Q: The target is the bacterial divalent-cation tolerance protein CutA: MMKIALTNLPPEDGERIARLLVEEHLVACVNLYPIKSFYFWQGELQFDSEVTLMMKVSTAGVARLKNRILELHPYELPEFLVLDVDNEASLREYIDFVQAETHL

The starting minibinder is: NNKEEIKKIIKELEEEKAPIQAVIKKLGDQIYYFEELLMEKKEELREAGNDSEEIKEIIKEIEEKLEELEAEIQVYDNAAQKLIFKIKRLRPKL

Backbone model:
Amino acid sequence: MMKIALTNLPPEDGERIARLLVEEHLVACVNLYPIKSFYFWQGELQFDSEVTLMMKVSTAGVARLKNRILELHPYELPEFLVLDVDNEASLREYIDFVQAETHL
Amino acid sequence: NNKEEIKKIIKELEEEKAPIQAVIKKLGDQIYYFEELLMEKKEELREAGNDSEEIKEIIKEIEEKLEELEAEIQVYDNAAQKLIFKIKRLRPKL
């Protein structure tokens, strides 16, 4: 089975971190999306340019991926969210690909 | 001096983290194995027209094992996370 994981990064870190995650076999694929973010931090409204990493990972690999993201991420409190994937409705061959690429 | 002491503390934290991450890897390998088996048994059930109580019971047992493994990996994941944050707070002091 697989999951989708999301994190947001400063734009200058996105490709570097994405490359490392794929090279280390922590993810099978990473999509990078340029975004604008609004959020409150220490009582003040922020407006930032970031990049979202959408990461395809096996369920078995989520814990290792989270730990590695925490090590690499420049923020003290990084965003790391995990989304379920409907394995019954999804393409089985793609799920198998994700599991094989992240099982090393 | 303070920097050498900080380097020593980081090294000790890294050494404490390594066996925890090794356990996380081993639990991950077990989750991978049982998830592959689960997918195989679900396909066998579909081929049997969803009409095999024996296969359904096997699926239930695999799902219970996966719940145990996922609960166990969370314990080690939380422990590793605490060590990662401790190291992360110390590095800028170098």

A: All structures here are predictions, and every binding outcome is inferred from them rather than measured.

Q: What happens with K25->S in the binder's first helix and I84->L in its second?

A: The modelled interface deteriorates, so the starting design remains the current lead. Binder K25 rests against target R64, and I84 against target N67, L70 and E71. The variant cannot be placed reliably on CutA, leaving its contacts unknown and neither edit singled out.

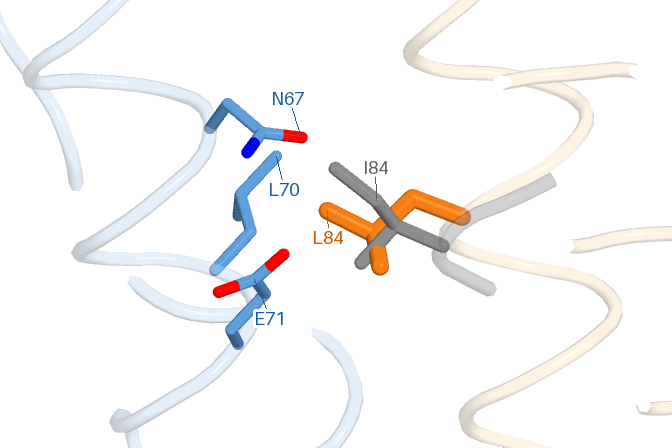
Binder I84->L beside target N67, L70 and E71, with the old side chain gray, the new one orange and target residues blue. In every panel, a dashed line is a polar contact in that particular model; a bond that most other predictions lack is treated as absent in the text.

Q: What about I31->R and Y32->D, in the first helix?

A: This variant is far less likely to bind, by the model, and is dropped. Binder I31 covers target A60, while Y32 lies against target Q99 and H103. No dependable arrangement emerges after the edits, perhaps because charged groups are costly to bury there.

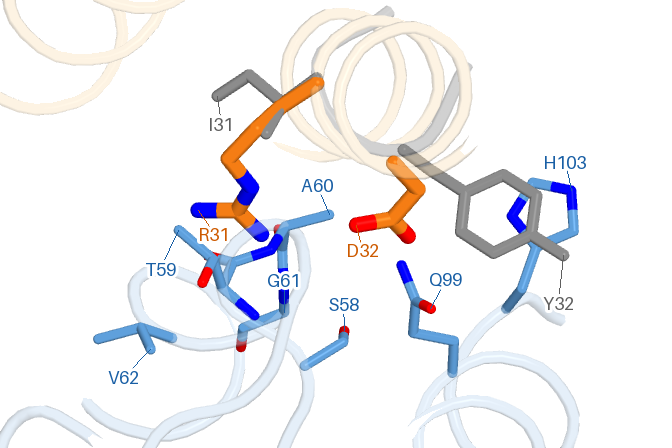
Binder I31->R and Y32->D, overlaid on the earlier design's pose, near target A60, Q99 and H103.

Q: And K25->Q with L38->A, on the same helix?

A: The modelled interface is essentially unchanged, and the current lead stays. Glutamine hydrogen-bonds to target R64, replacing a lysine that sits against it despite their shared positive charge. Alanine gives up a faint touch on target M1, and binder D77 settles against target K66. Together these changes bring no clear benefit.

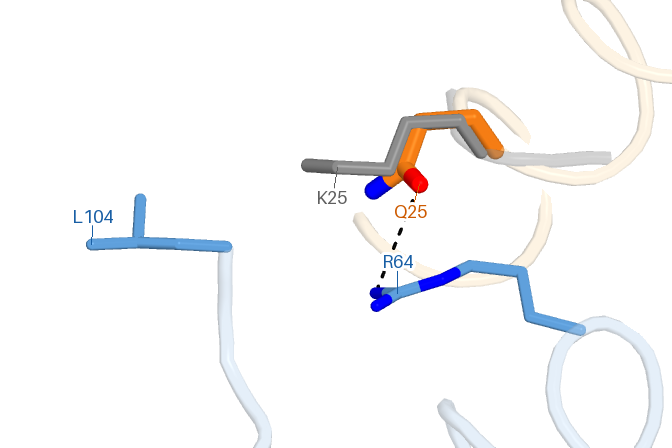
Binder K25->Q near target R64 and L104.

Q: How do D77->N and I84->A fare in the second helix?

A: The modelled interface deteriorates sharply, and neither is kept. Binder D77 normally contacts target A63 and forms a salt bridge with K66, while I84 covers target N67, L70 and E71. The variant has no trustworthy placement, which could reflect the missing charge, the missing bulk or both.

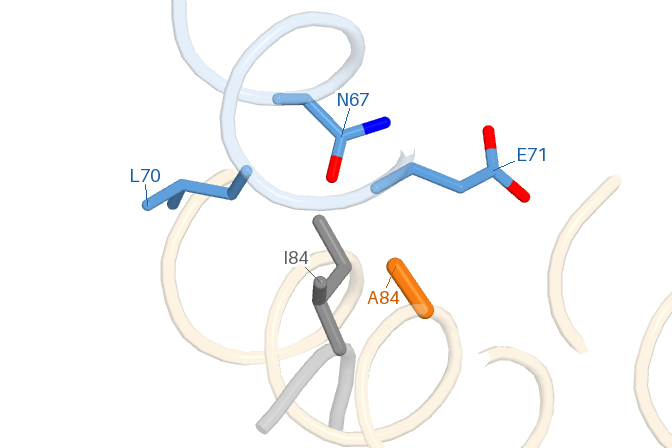
Binder I84->A beside target N67, L70 and E71.

Q: What do G28->S and E36->R do in the first helix?

A: The modelled interface improves, making this variant the current lead. Where glycine only grazes target A60, serine hydrogen-bonds to its backbone. Binder E36 merely brushes target Q99, whereas arginine forms a salt bridge with target D96. A positive charge plausibly suits that acidic neighbor, though either edit could supply the gain.

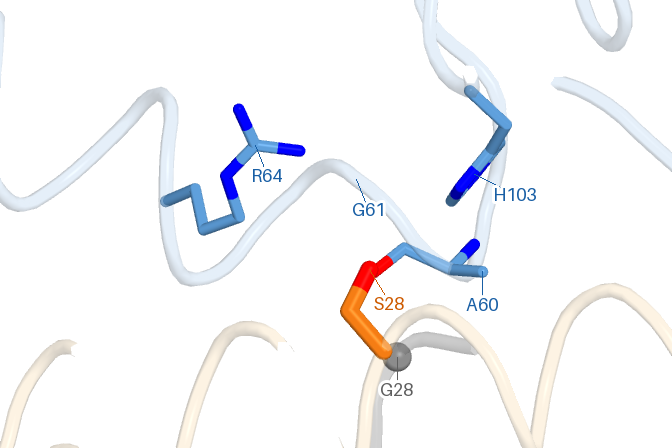
Binder G28->S near target A60, G61, R64 and H103.

Q: From there, what about Y32->T and R36->N?

A: Binding becomes much less likely, by the model, so the current lead stands. The edits remove the ring lying against target Q99 and H103 and the charge paired with target D96. Either loss may matter, but the variant's position is too uncertain to describe new contacts.

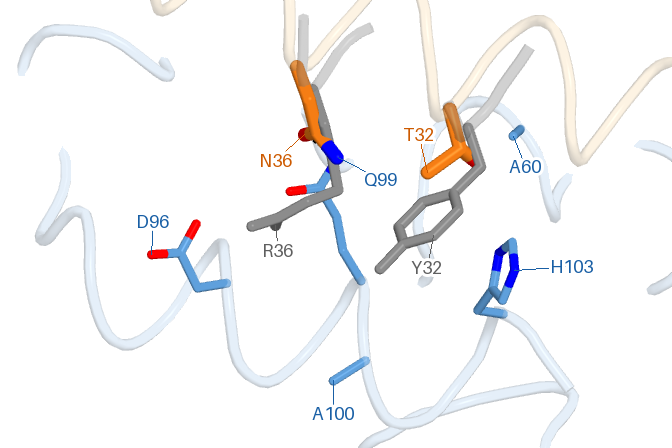
Binder Y32->T and R36->N near target D96, Q99 and H103.

Q: What follows from Q21->H and D29->L in the first helix?

A: The modelled interface deteriorates, and the pair is set aside. Binder Q21's hydrogen bond to target E71 gives way to histidine resting on target N67. Position 29 only skims target H103 with either side chain. Elsewhere, binder K25 leaves target R64, and binder D77 gains a hydrogen bond to N67. The lost bond to E71 may be part of the cost.

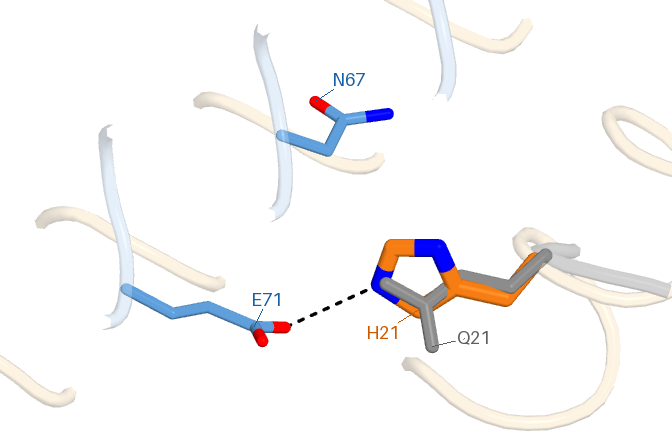
Binder Q21->H beside target N67 and E71.

Q: How about Y32->S with R36->Y?

A: By the model, this variant is far less likely to bind, and it is discarded. Serine hardly reaches target A60 and H103, whereas Y32 fits against Q99 and H103. The tyrosine at 36 loses the salt bridge to target D96 and finds no lasting partner, so a ring one turn along appears to be no substitute.

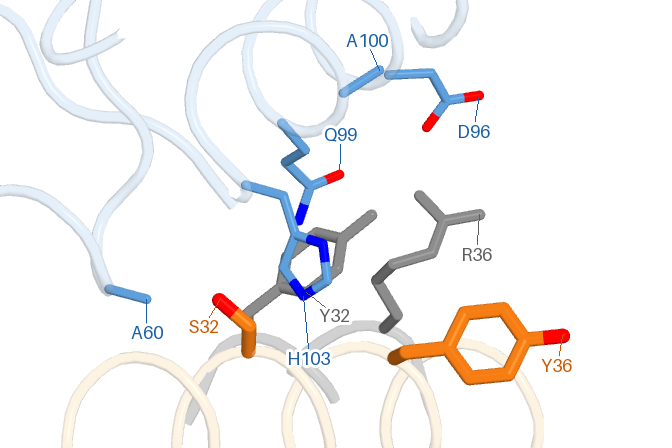
Binder Y32->S and R36->Y near target A60, D96, Q99 and H103.

Q: And K17->W with Y32->L, both in the first helix?

A: The modelled interface deteriorates greatly, leaving the current lead in place. Tryptophan leans on target E71 but cannot keep lysine's salt bridge, while leucine still contacts target Q99 and H103. Binder Q21 also loses its bond to E71, and packing on target T59 and A63 thins, despite new hydrogen bonds to H103 and N67. Disrupted pairing with E71 may contribute, as may the missing ring.

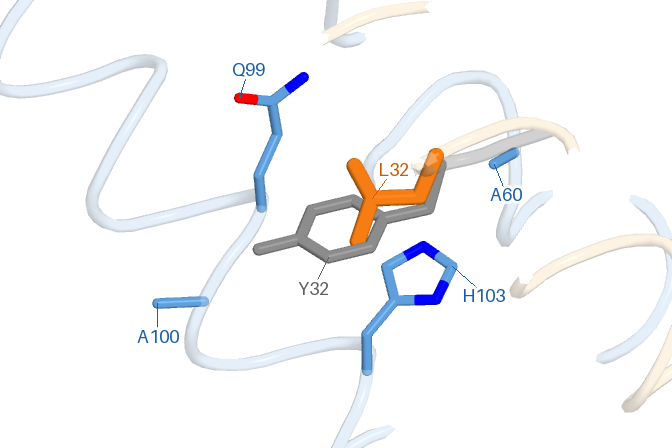
Binder Y32->L near target A60, Q99 and H103.

Q: What about K25->D, plus K93->L near the binder's end?

A: The modelled interface holds about level, and neither is adopted. Aspartate removes the like-charge pairing with target R64 but scarcely reaches it, and binder position 93 has no stable contact either way. Added contacts with target M1, N67 and H103 may offset binder Q21's lost bond to target E71.

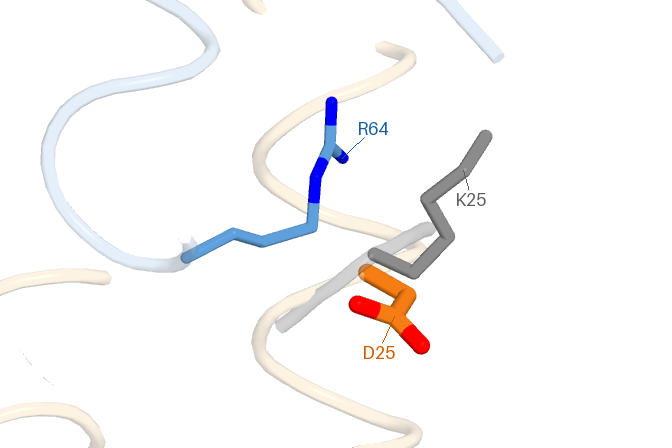
Binder K25->D beside target R64.

Q: What comes of K17->R and I84->Y?

A: The variant is much less likely to bind, by the model, and goes no further. Binder K17 pairs with target E71, and I84 fits against target N67, L70 and E71, but their replacements cannot be located with confidence. Since arginine preserves the charge, crowding by tyrosine is a reasonable suspicion, though unproven.

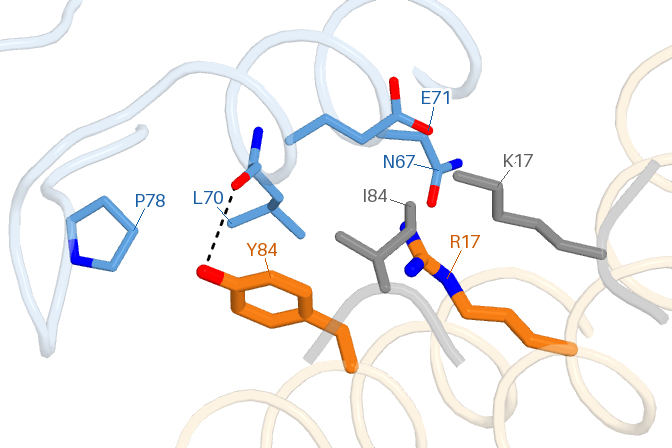
Binder K17->R and I84->Y near target N67, L70, E71 and P78.

Q: And E35->Q in the first helix with R89->T in the second?

A: The modelled interface deteriorates, so both are left behind. Binder E35 sits against target M1 and T59, while glutamine only grazes T59 and A60. Threonine loses R89's salt bridge to target E76, a plausible cost. Binder M39 also parts from target R92, and binder Q81 loses its bond to target K66, although hydrogen bonds to target H103 and N67 appear.

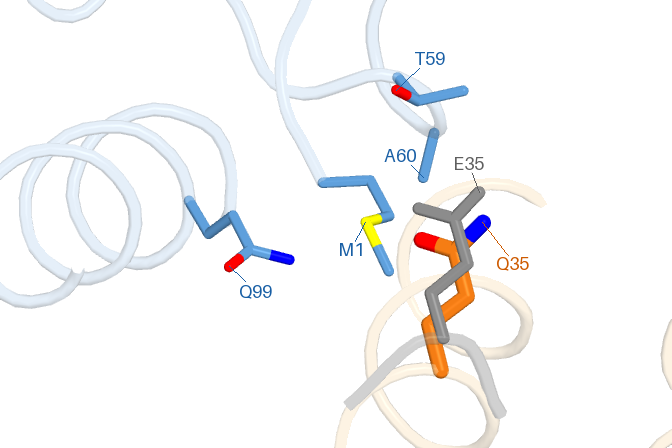
Binder E35->Q near target M1, T59, A60 and Q99.

Q: How does E43->D in the first helix fare with E70->F in the second?

A: This variant is more likely to bind, by the model, and becomes the current lead. Neither glutamate holds a consistent target contact. Now D43 forms a salt bridge with target R92, F70 rests on target T59, and binder D29 settles against target H103. The shorter acid may aim its charge better, and the ring may bury more surface.

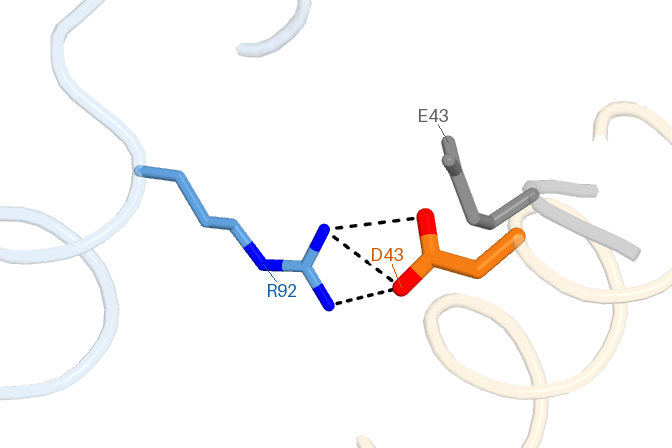
Binder E43->D beside target R92.

Q: What if D43->E restores that glutamate, alongside Q81->E in the second helix?

A: The modelled interface is about the same, so the current lead keeps D43 and Q81. The bridge from position 43 to target R92 disappears, as does binder D29's packing on target H103. Position 81 trades a hydrogen bond to target K66 and contact with L70 for a salt bridge with K66. One bridge may compensate for the other, or the retained F70 may matter more than D43.

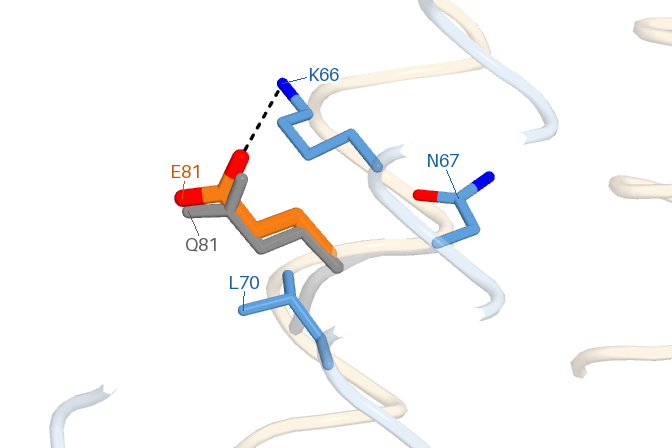
Binder Q81->E near target K66, N67 and L70.

Q: What about Q21->I with D43->K?

A: Binding is less likely, by the model, and the edits are dropped. Isoleucine cannot make Q21's hydrogen bond to target E71 and only brushes N67. Lysine loses D43's bridge to target R92 and finds no regular partner, as might be expected of a positive charge near arginine.

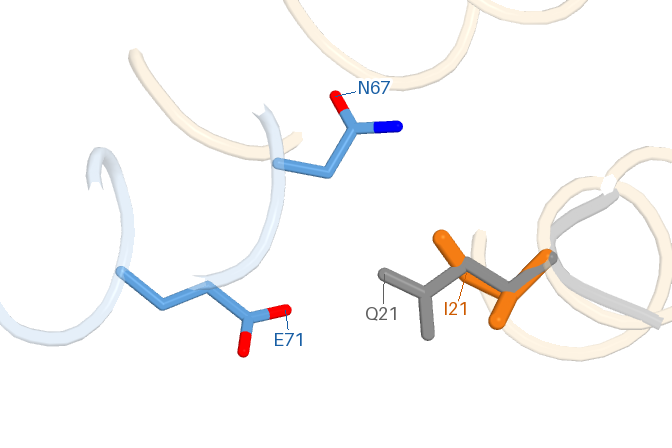
Binder Q21->I beside target N67 and E71.

Q: And E35->D with Q81->D?

A: The modelled interface improves, and both edits enter the current lead. Binder E35 has only glancing contacts by this stage, whereas D35 nestles against target M1 and hydrogen-bonds to its backbone and to target Q99. Binder D81 exchanges glutamine's hydrogen bond to target K66 and contact with L70 for a K66 salt bridge and an N67 hydrogen bond. Binder D77 also bonds to N67. These polar gains seem to outweigh reduced packing on target A63 and H103.

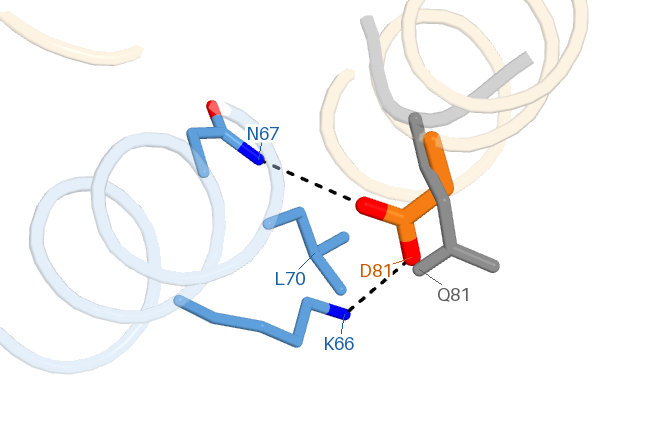
Binder Q81->D near target K66, N67 and L70.

Q: What happens with R36->H and D43->L?

A: The modelled interface deteriorates, and the current lead is retained. Binder R36 bridges to target D96 and hydrogen-bonds to Q99, though it lies near the positive R92. Histidine just skims Q99, and leucine loses D43's bridge to R92. Binder R46 also loses its bridge to target E88, while binder M39 gains contact with target M1. The lost charge pairs probably dominate.

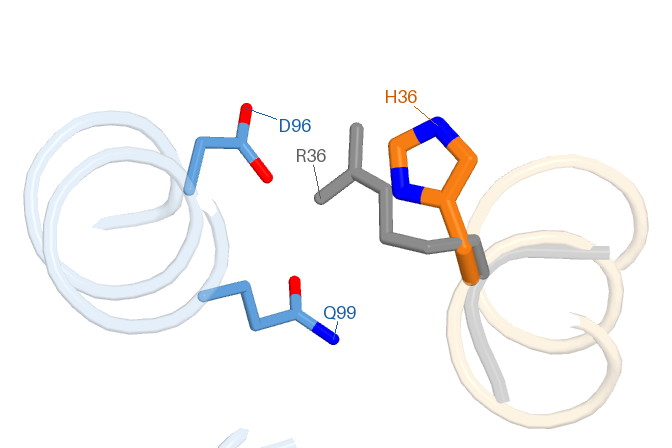
Binder R36->H beside target D96 and Q99.

Q: And Y32->M with R36->N?

A: By the model, the variant is less likely to bind, and it is not kept. Methionine preserves tyrosine's contacts with target Q99 and H103 and adds A60. Asparagine still hydrogen-bonds to Q99 and removes the like charge near target R92, but forfeits the salt bridge to D96. That loss may explain the decline, though methionine could share the responsibility.

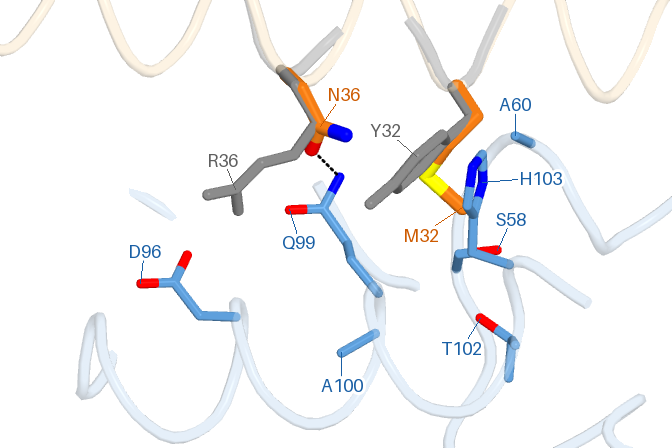
Binder Y32->M and R36->N near target A60, D96, Q99 and H103.

Q: Which design comes out best overall?

A: The one carrying G28->S, E35->D, E36->R, E43->D, E70->F and Q81->D. It is far more likely to bind than the start, by the model, and its interface is confidently predicted.

Its sequence is: NNKEEIKKIIKELEEEKAPIQAVIKKLSDQIYYFDRLLMEKKDELREAGNDSEEIKEIIKEIEEKLEELFAEIQVYDNAADKLIFKIKRLRPKL

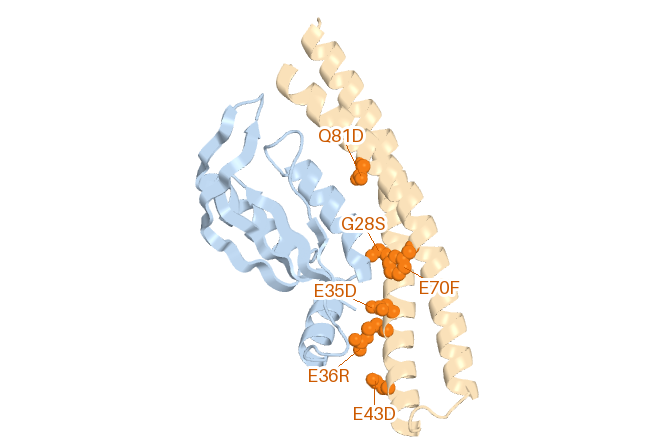
The whole final complex, with the target pale blue, the binder pale orange and side chains that differ from the start as orange spheres.

Q: What does this target want from a binder?

A: The predictions favor matched charges around closely fitting side chains, although paired edits leave each position's share uncertain.

On the binder's first helix, they favor lysine at 17 and a hydrogen-bonding glutamine at 21 for target E71, arginine at 36 for target D96, and arginine at 46 for target E88. Short polar side chains suit position 28, where serine meets the backbone of target A60, and positions 35 and 43, where aspartates reach target M1 and R92 respectively. Binder I31 and Y32 supply packing against target A60, Q99 and H103.

On the second helix, they favor phenylalanine at 70 against target T59, aspartates at 77 and 81 for target K66 and N67, and isoleucine at 84 over target N67, L70 and E71.

Removing the like charge beside target R64 brings no evident predicted gain. The predictions argue against giving up the polar partners of target E71 and D96, placing a positive or nonpolar side chain at binder position 43, or replacing binder Y32 or I84, since the modelled interface deteriorates in every variant that changes either.